# Reading a nanobody interface on a CarD-like protein

One tyrosine in a strand of the target offers a binder both an aromatic ring to lean against and a backbone to hydrogen-bond with. Around it lie hydrophobic side chains and loops bearing lysines. The target is a CarD-like/TRCF RNAP-interacting domain-containing protein from Clostridia, possibly a single domain of it, and the binder is a nanobody. All structures and binding outcomes here are computed, not measured.

Target sequence: MFEIGDKVVYGVVGVCEVENIDTPPIKGISGDYYFLQPVFDSKGIIYSPVDSNKVMIRSIMTVKECDKLKERARNCKKDGELSEKVTPMQYDEHMKSQDALKLMHLIRALYVIKNERAKDLRKMKSADSRMLLAARKLLYGEFAAVYNQTFDEVAEEMDAFLSVD

Starting nanobody: QVQLVETGGGLVQAGGSLRLSCVASGGTFDIKIMGWFRQAPGKERDFVAGILLINDPPYYQDSVKGRFTISRDNAKNTVYLQMNSLKPEDTAVYYCKANRGYDFFGPSEYDVWGRGTLVTVSS

Predicted complex (target, then binder):
């Protein structure tokens, strides 16, 4: 149960703030909904039923949780889990997991692919590039909200850790 | 210039079923939400069902919950409305709506509407 003012991760939309908990101003709709304002996208309010479990919603991480993930990112080359390949069949599962470690793993795996292709003077495939951008938006947006930093400040640091060859 | 085309309307007896389709074309990659409204003769256009294209909680008007199911096929840029246990009061023109923002229910310059498809439910 979330409260007004809480920051949450709302599926693949990313970080939202709970602006209100009420019945939407829509004729013929009843029950309580979270009114979710995406923090990094100003294109309107999302209404999410309070008692729905069809879209995963969770509180943003704590600073300590983010610090632990950053430490793993610093050591990603030696990390067994982060070194595992992620196949395109697994991208959607990682994006929808509500698990920041799985998102970080996807970002790392895509950077490994990018680095390998760069050795042959090849760019990333379009689909992989779009997935990397989406995964970065989702994870780094959460870090930015937790640390009260800009997206760009977070991205500079985290990309430096995760893109190492 | 997003265009929406509805199909699947028609005449059906009470208790029957219909499936509506709405195909979006022309610059569809920034659409956030799609869904259905309906307008019965002499009444205002009312919300029926909507669905976020990336997160999937469908939204339903109370009177259609359990009878109607909205679904999507992103590969075909198509949203479906499966209408079961139809009643004469479901008779209306059904309009597909798309929005480039998340605000599906209010007036918005981001709204795109289809031409509508007539559903008639006889008793």
């Amino acid at each position: 149960m979330f409260e007004i003012g809480d920051k949450v991760v709302y599926g693949v939309v990313g970080v939202c703030e709970v602006e209100n908990i009420d019945t939407p101003p829509i004729k013929g709709i009843s029950g309580d909904y979270y009114f979710l304002q995406p923090v990094f996208d100003s294109k309107g309010i999302i209404y999410s039923p309070v008692d729905s479990n069809k879209v995963m919603i969770r509180s943003i991480m704590t600073v300590k949780e983010c610090d632990k993930l950053k430490e793993r990112a610093r050591n990603c080359k030696k990390d067994g889990e982060l070194s595992e390949k992620v196949t395109p069949m697994q991208y959607d599962e990682h994006m929808k997991s509500q698990d920041a470690l799985k998102l970080m793993h996807l970002i790392r795996a895509l950077y490994v692919i990018k680095n390998e292709r760069a050795k042959d003077l090849r760019k990333m495939k379009s689909a992989d590039s779009r997935m990397l951008l989406a995964a970065r938006k989702l994870l780094y947006g959460e870090f930015a909200a937790v640390y009260n930093q800009t997206f760009d400040e977070v991205a500079e640091e985290m990309d430096a850790f995760l893109s190492v060859d | 210039q997003v265009q929406l085309v509805e199909t699947g309307g028609g005449l059906v007896q009470a208790g029957g079923s219909l499936r509506l389709s709405c195909v979006a074309s022309g610059g569809t990659f920034d659409i956030k939400i799609m869904g259905w409204f309906r307008q019965a003769p002499g009444k205002e256009r009312d919300f029926v069902a909507g669905i976020l294209l990336i997160n999937d909680p469908p939204y339903y008007q109370d009177s259609v919950k359990g009878r109607f199911t909205i679904s999507r096929d992103n590969a075909k840029n198509t949203v479906y409305l499966q209408m079961n246990s139809l009643k004469p009061e479901d008779t209306a023109v059904y309009y597909c709506k798309a929005n480039r923002g998340y605000d599906f229910f209010g007036p918005s310059e981001y709204d795109v509407w289809g031409r509508g498809t007539l559903v008639t439910v006889s008793s």

Numbering runs sequentially along each chain, without an antibody scheme. The tyrosine is target Tyr47, met by binder Tyr59 in CDR2. From the same loop, Asn55 hydrogen-bonds to the backbone of target Tyr10 and Val12. In CDR3, Tyr102 rests against target Val13, Pro38 and Ile46, and Phe105 against Ile26. Framework residues engage the target loop from Ile26 to Ser30.

Each variant makes replacements in the parent sequence, meaning the best nanobody so far.

## CDR1 and the first half of CDR3

Changing isoleucine 33 to valine in CDR1 is predicted to be neutral, so the parent sequence stays. Neither residue keeps a contact with the target, and valine preserves the branched, hydrophobic character of isoleucine with one carbon fewer.

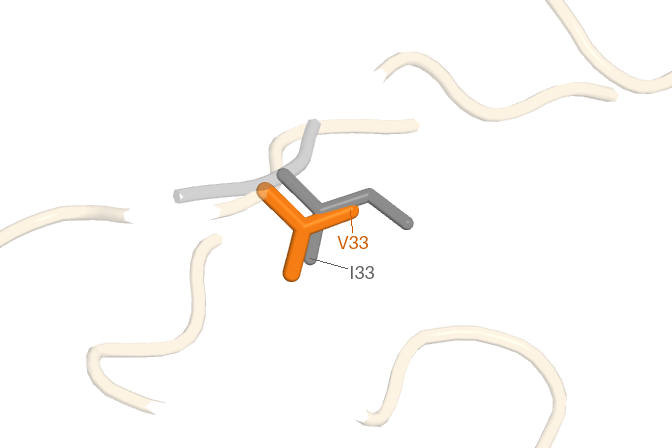
Isoleucine 33 to valine, with the old side chain gray and the new one orange; target residues, blue in close-ups, are too distant to appear here. These views use one predicted model apiece and draw its polar contacts as dashes; the text counts only contacts that most of the models share.

Asparagine 99 to aspartate, early in CDR3, ranks level with the parent sequence and is not kept. The replacement adds a negative charge at a position that engages the target in neither form. Binder Lys32 comes near target Lys43, a potentially repulsive pairing that carries no evident net cost.

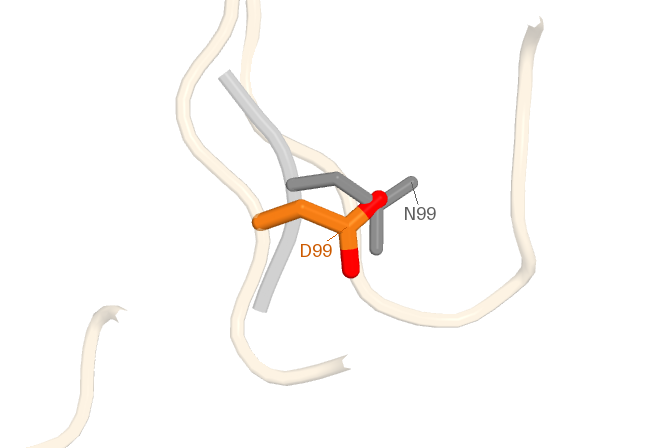
Asparagine 99 to aspartate, with no target residue near enough to draw.

With aspartate 103 to threonine in CDR3, the variant scores about the same, and the parent sequence stands. Aspartate grazes target Lys43, Gly44 and Ile45, while threonine grazes only Lys43 and Gly44. Elsewhere, binder Leu52 settles against target Tyr10. Despite the nearby lysine, the negative charge appears to contribute little.

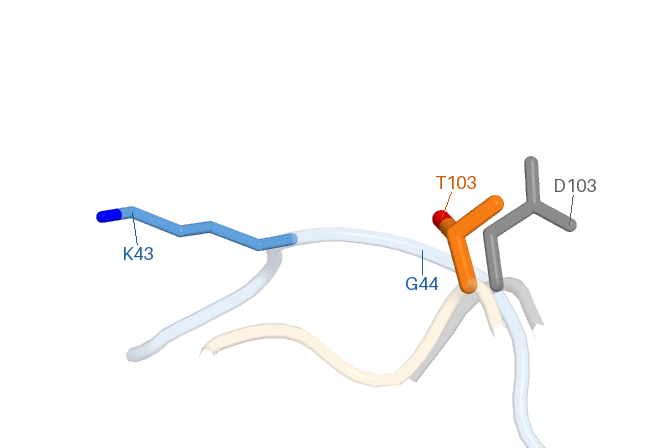
Aspartate 103 to threonine beside target Lys43 and Gly44.

## CDR2 and its neighboring loops

The next variant combines asparagine 55 to leucine in CDR2 with tyrosine 102 to leucine in CDR3. It ranks lower and is set aside. The model cannot place it reliably, so only the old contacts can guide us.

Leucine has no polar side-chain group to take over the hydrogen bonding of Asn55. It also lacks the broad ring that Tyr102 lays against target Val13, Pro38 and Ile46, which may help align the backbone hydrogen bond from Tyr102 to target Lys43. Either loss could be responsible.

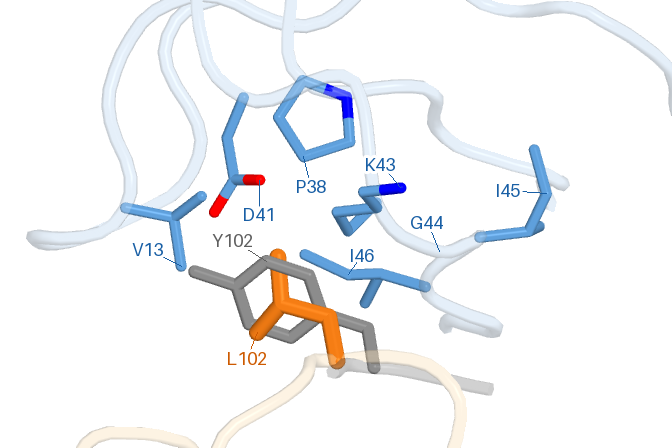
Tyrosine 102 to leucine among target residues including Val13, Pro38, Lys43 and Ile46.

Proline 58 to threonine in CDR2 comes together with aspartate 111 to alanine in CDR3. The pair is predicted to be beneficial, and this variant becomes the parent sequence. Pro58 has no lasting target contact, whereas Thr58 brushes target Lys54. Position 111 stays out of contact, and binder Tyr59 gains packing against target Tyr33. Removing proline's backbone restraint may let its neighbor settle more fully, but the effects of the two replacements cannot be separated.

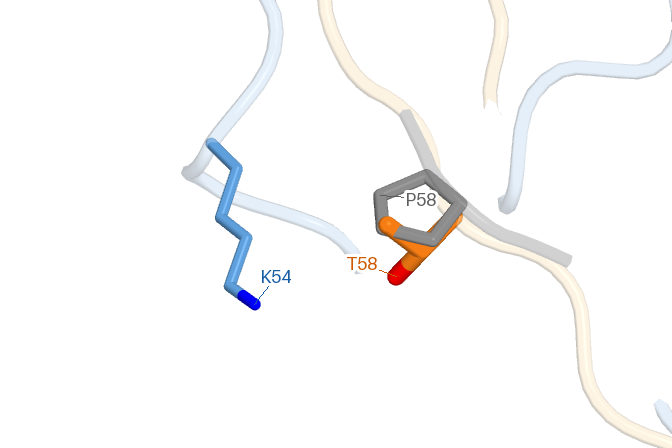
Proline 58 to threonine near target Lys54.

A variant carrying phenylalanine 29 to serine in CDR1 and isoleucine 54 to alanine in CDR2 scores above the parent sequence, and both replacements are carried forward. Position 29 holds no target contact before or after. Ile54 lies against target Val12 and Val13, which the small alanine only just reaches. Binder Asn55 gains packing with target Tyr10, while binder Pro57 and Tyr102 lose their packing with target Val55 and Val13, respectively.

Less bulk at position 54 may let CDR2 sit more comfortably, although Ser29 could also contribute. Notice that a design can give up hydrophobic contacts and still rank higher.

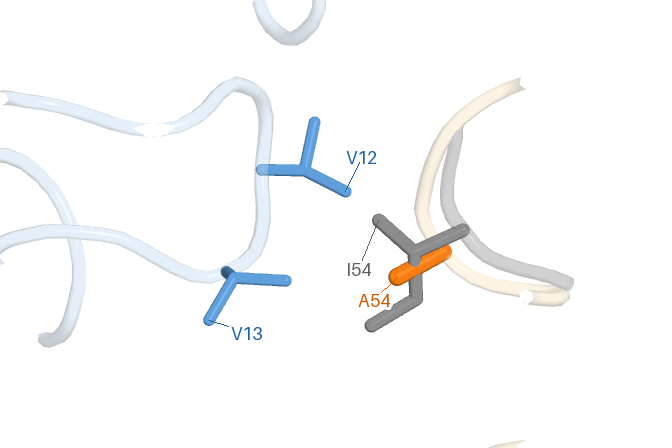
Isoleucine 54 to alanine facing target Val12 and Val13.

Within CDR2, aspartate 56 to threonine is paired with tyrosine 59 to lysine. By the model, this variant is far less likely to bind, and it is dropped. No dependable complex emerges. In the parent sequence, Asp56 has no regular target partner, but Tyr59 lies against target Tyr33 and Tyr47 and hydrogen-bonds to the Tyr47 backbone. A flexible, charged lysine is plausibly a poor substitute among these rings, though an effect of Thr56 on the loop cannot be excluded.

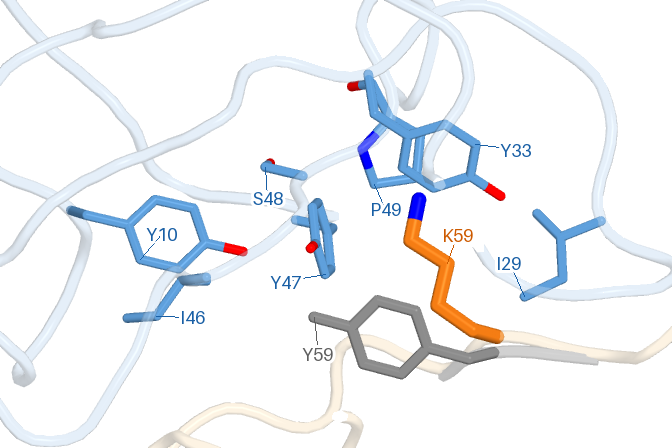
Tyrosine 59 to lysine, overlaid on the parent pose, with target residues including Tyr33, Tyr47 and Pro49.

Glycine 106 to lysine in CDR3 is expected to give a weaker binder and is not retained. Neither residue holds on to the target, and the one new contact, between binder Tyr102 and target Asp41, does not explain the decline. Glycine permits backbone angles that other residues resist, so loop shape is one possible cause.

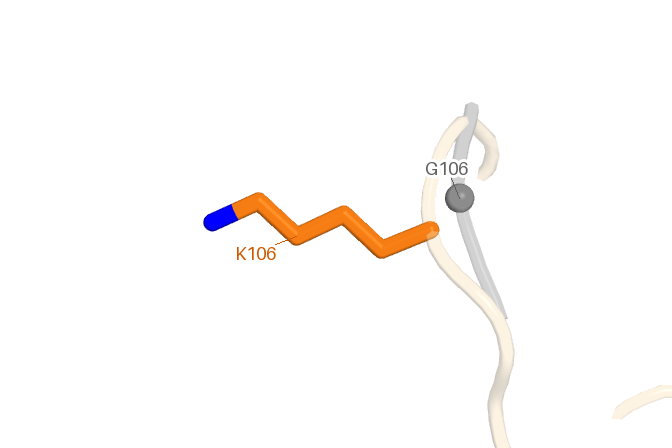
Glycine 106 to lysine, with no target residue within drawing range.

Back in CDR2, asparagine 55 to arginine with proline 57 to tryptophan ranks far lower, leaving the parent sequence unchanged. The variant's position on the target is uncertain. Before the change, Asn55 fits against target Tyr10 and bonds to the backbone of Tyr10 and Val12, while Pro57 skims target Tyr10 and Val55. Both new side chains are much larger, so crowding by either is a reasonable inference.

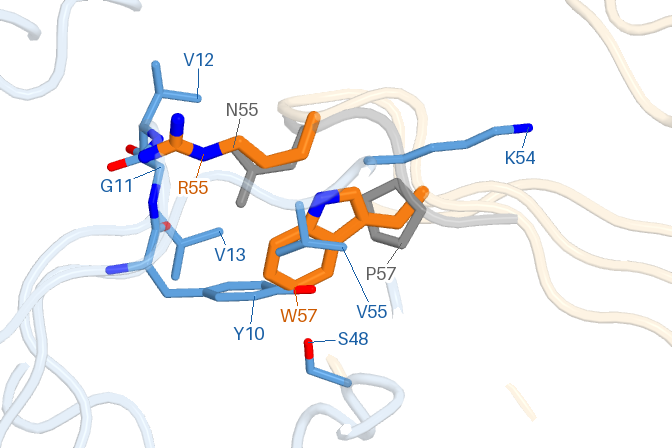
Asparagine 55 to arginine and proline 57 to tryptophan, overlaid on the parent pose near target Tyr10, Val12, Lys54 and Val55.

## The aromatic side chains

In CDR3, phenylalanine 105 to tyrosine accompanies tyrosine 110 to isoleucine. The combination is predicted to be strongly deleterious and is discarded. Phe105 contacts target Ile26 and Tyr47, but Tyr105 keeps only Ile26. Tyr110 lies along target Lys43, a contact that isoleucine does not maintain.

The changes spread further. Binder Asn55 shifts its packing from target Tyr10 to Val55, binder Pro57 returns to target Val55, and binder Tyr102 returns to target Val13. An added hydroxyl in a hydrophobic spot, the missing ring at position 110, or both may alter how the nanobody sits.

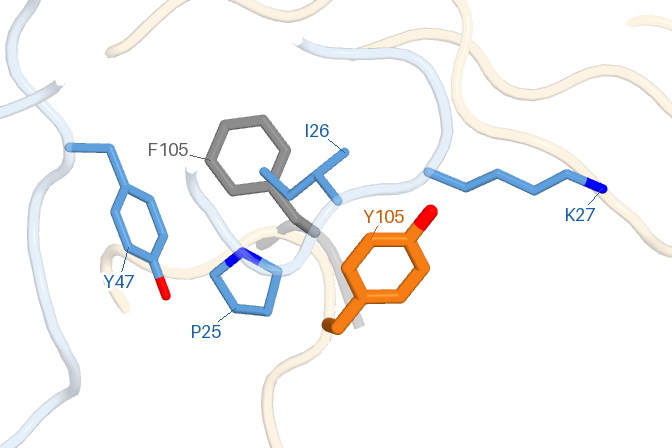
Phenylalanine 105 to tyrosine beside target Pro25, Ile26, Lys27 and Tyr47.

On its own, phenylalanine 104 to isoleucine in CDR3 scores far below the parent sequence, which is kept. Neither side chain has a persistent target contact, yet binder Phe105 loses its packing with target Tyr47, and binder Tyr102 with target Gly44. Binder Asn55, Pro57 and Tyr102 also repeat the shifts of the preceding variant. Phe104 probably supports the loop conformation that presents its neighbors, which shows how a residue can matter without gripping the target.

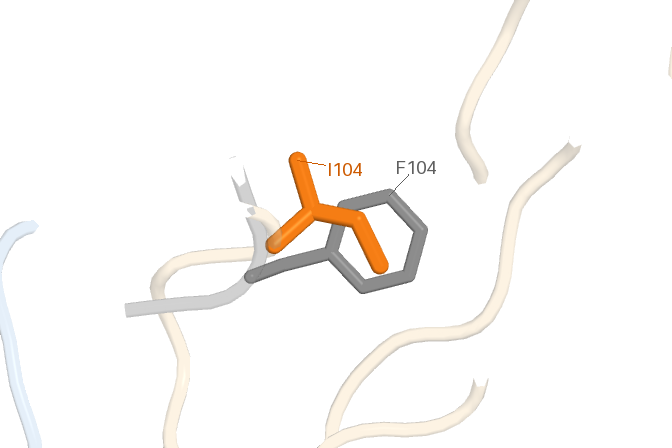
Phenylalanine 104 to isoleucine, with no target residue close enough to show.

Changing tyrosine 59 to histidine in CDR2 and tyrosine 102 to aspartate in CDR3 is expected to yield a much weaker binder, and neither replacement is kept. The model finds no convincing arrangement for the complex. Histidine offers target Tyr33 and Tyr47 a smaller, more polar ring. Aspartate removes the ring that covers target Pro38, Gly44 and Ile46, and would put a negative charge near target Asp41. Both are plausible liabilities, but neither is tested alone.

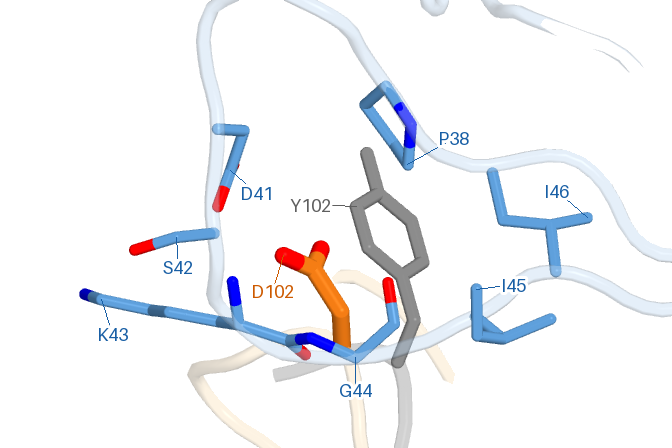
Tyrosine 102 to aspartate, overlaid on the parent pose, with target residues including Pro38, Asp41, Lys43 and Ile46.

## Around target Tyr10 and Lys43

Leucine 52 to valine in CDR2 ranks far lower and is not adopted. Leu52 rests against target Tyr10, whereas the valine variant has no trustworthy placement. Valine is shorter and branches closer to the backbone, so it may fail to reach the ring or may distort the loop. Hydrophobic character alone seems insufficient here.

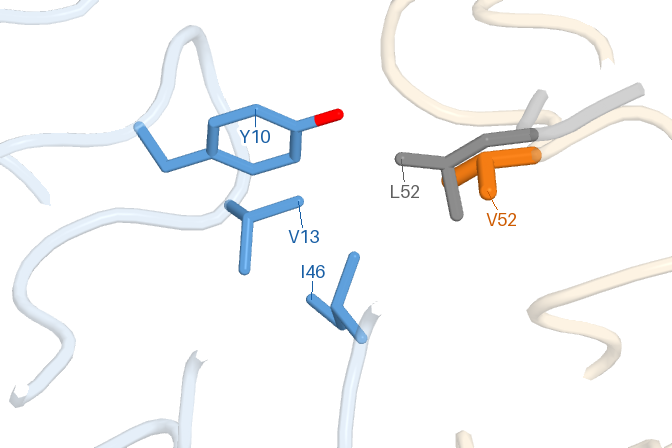
Leucine 52 to valine near target Tyr10, Val13 and Ile46.

Proline 57 to valine, also in CDR2, ranks far higher and gives the new parent sequence. Where proline only skims target Tyr10 and Val55, valine nestles against target Pro49. Binder Asn55 gives up its hydrogen bonds to the backbone of target Tyr10 and Val12 and bonds to the Tyr10 side chain instead.

The gain belongs to this single replacement, probably through a compact hydrophobic contact, a freer backbone, or both. It also suggests that the original hydrogen bonds of Asn55 are not indispensable.

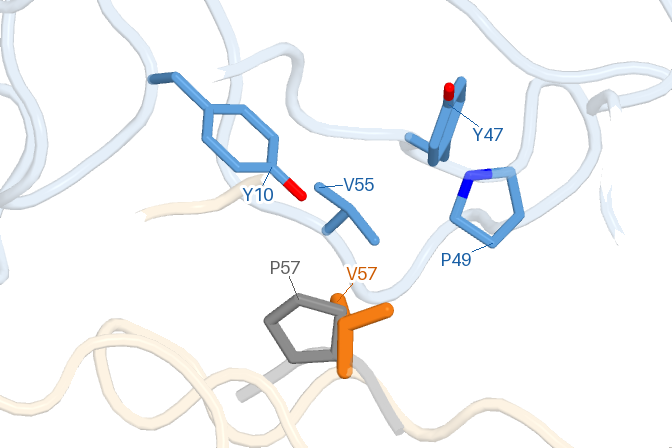
Proline 57 to valine among target Tyr10, Tyr47, Pro49 and Val55.

In CDR3, arginine 100 to phenylalanine is combined with aspartate 103 to threonine. The variant scores below the parent sequence and is set aside. Position 100 grazes target Lys43 with either side chain, while the light contacts of position 103 move from target Lys43 and Gly44 to Ile45 and Tyr47. Binder Leu52 loses its packing with target Tyr10, as does binder Tyr102 with target Gly44. Thr103 alone is predicted to be neutral in the starting nanobody, which casts suspicion on Phe100, but the different background leaves this unsettled.

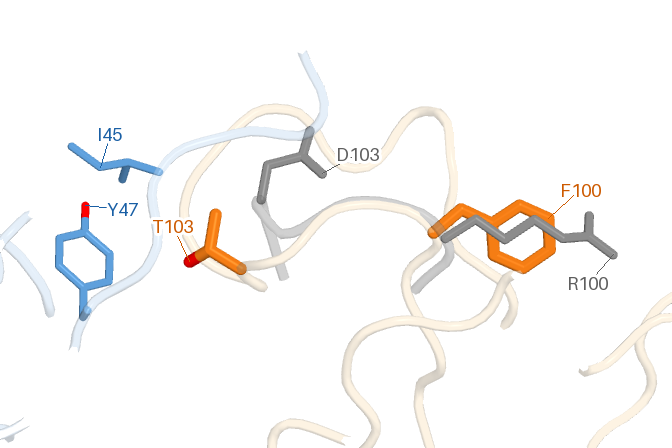
Arginine 100 to phenylalanine and aspartate 103 to threonine, with the old binder overlaid on the new pose and target Ile45 and Tyr47 drawn.

## The interface as a whole

The best design overall carries phenylalanine 29 to serine, isoleucine 54 to alanine, proline 57 to valine, proline 58 to threonine and aspartate 111 to alanine. It ranks far higher than the starting nanobody, and its interface is predicted with confidence.

Final nanobody: QVQLVETGGGLVQAGGSLRLSCVASGGTSDIKIMGWFRQAPGKERDFVAGILLANDVTYYQDSVKGRFTISRDNAKNTVYLQMNSLKPEDTAVYYCKANRGYDFFGPSEYAVWGRGTLVTVSS

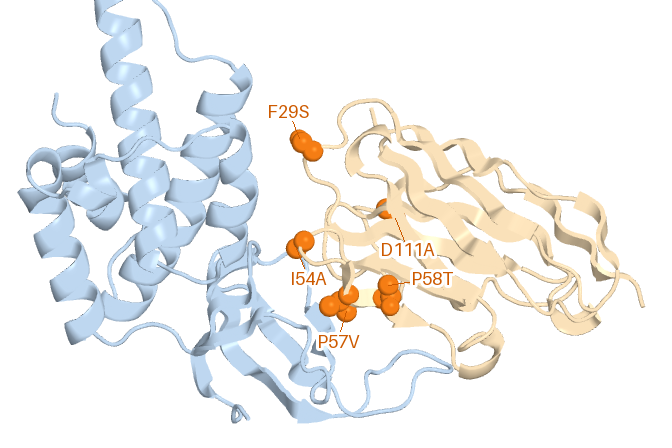
The final complex, with the target pale blue, the binder pale orange and the side chains that differ from the start as orange spheres.

In CDR2, the predictions favor a close fit around the target's tyrosines. Binder Leu52 supplies hydrophobic reach to target Tyr10, and the compact, polar Asn55 hydrogen-bonds to that same residue. Binder Val57 offers a small branched surface to target Pro49, and binder Tyr59 spans target Tyr33 and Tyr47. Ala54 and Thr58 also suit the modelled loop, though each is supported only as half of a pair.

In CDR3, they favor aromatic side chains: Tyr102 against target Pro38, Gly44 and Ile46, Phe105 against target Ile26 and Tyr47, Tyr110 along target Lys43, and Phe104 as a likely support. The framework contacts persist but are never varied. There, binder Asp46 forms a salt bridge with target Lys27, binder Phe47 covers target Ile26 and Ile29, and binder Gln61 and Asp62 meet target Gly28, with Asp62 also bonding to target Ser30.

The predictions disfavor valine at binder position 52, isoleucine at 104 and lysine at 106. With less certainty about individual causes, they also argue against putting bulky residues at 55 and 57 together and against replacing the aromatic side chains that face the target.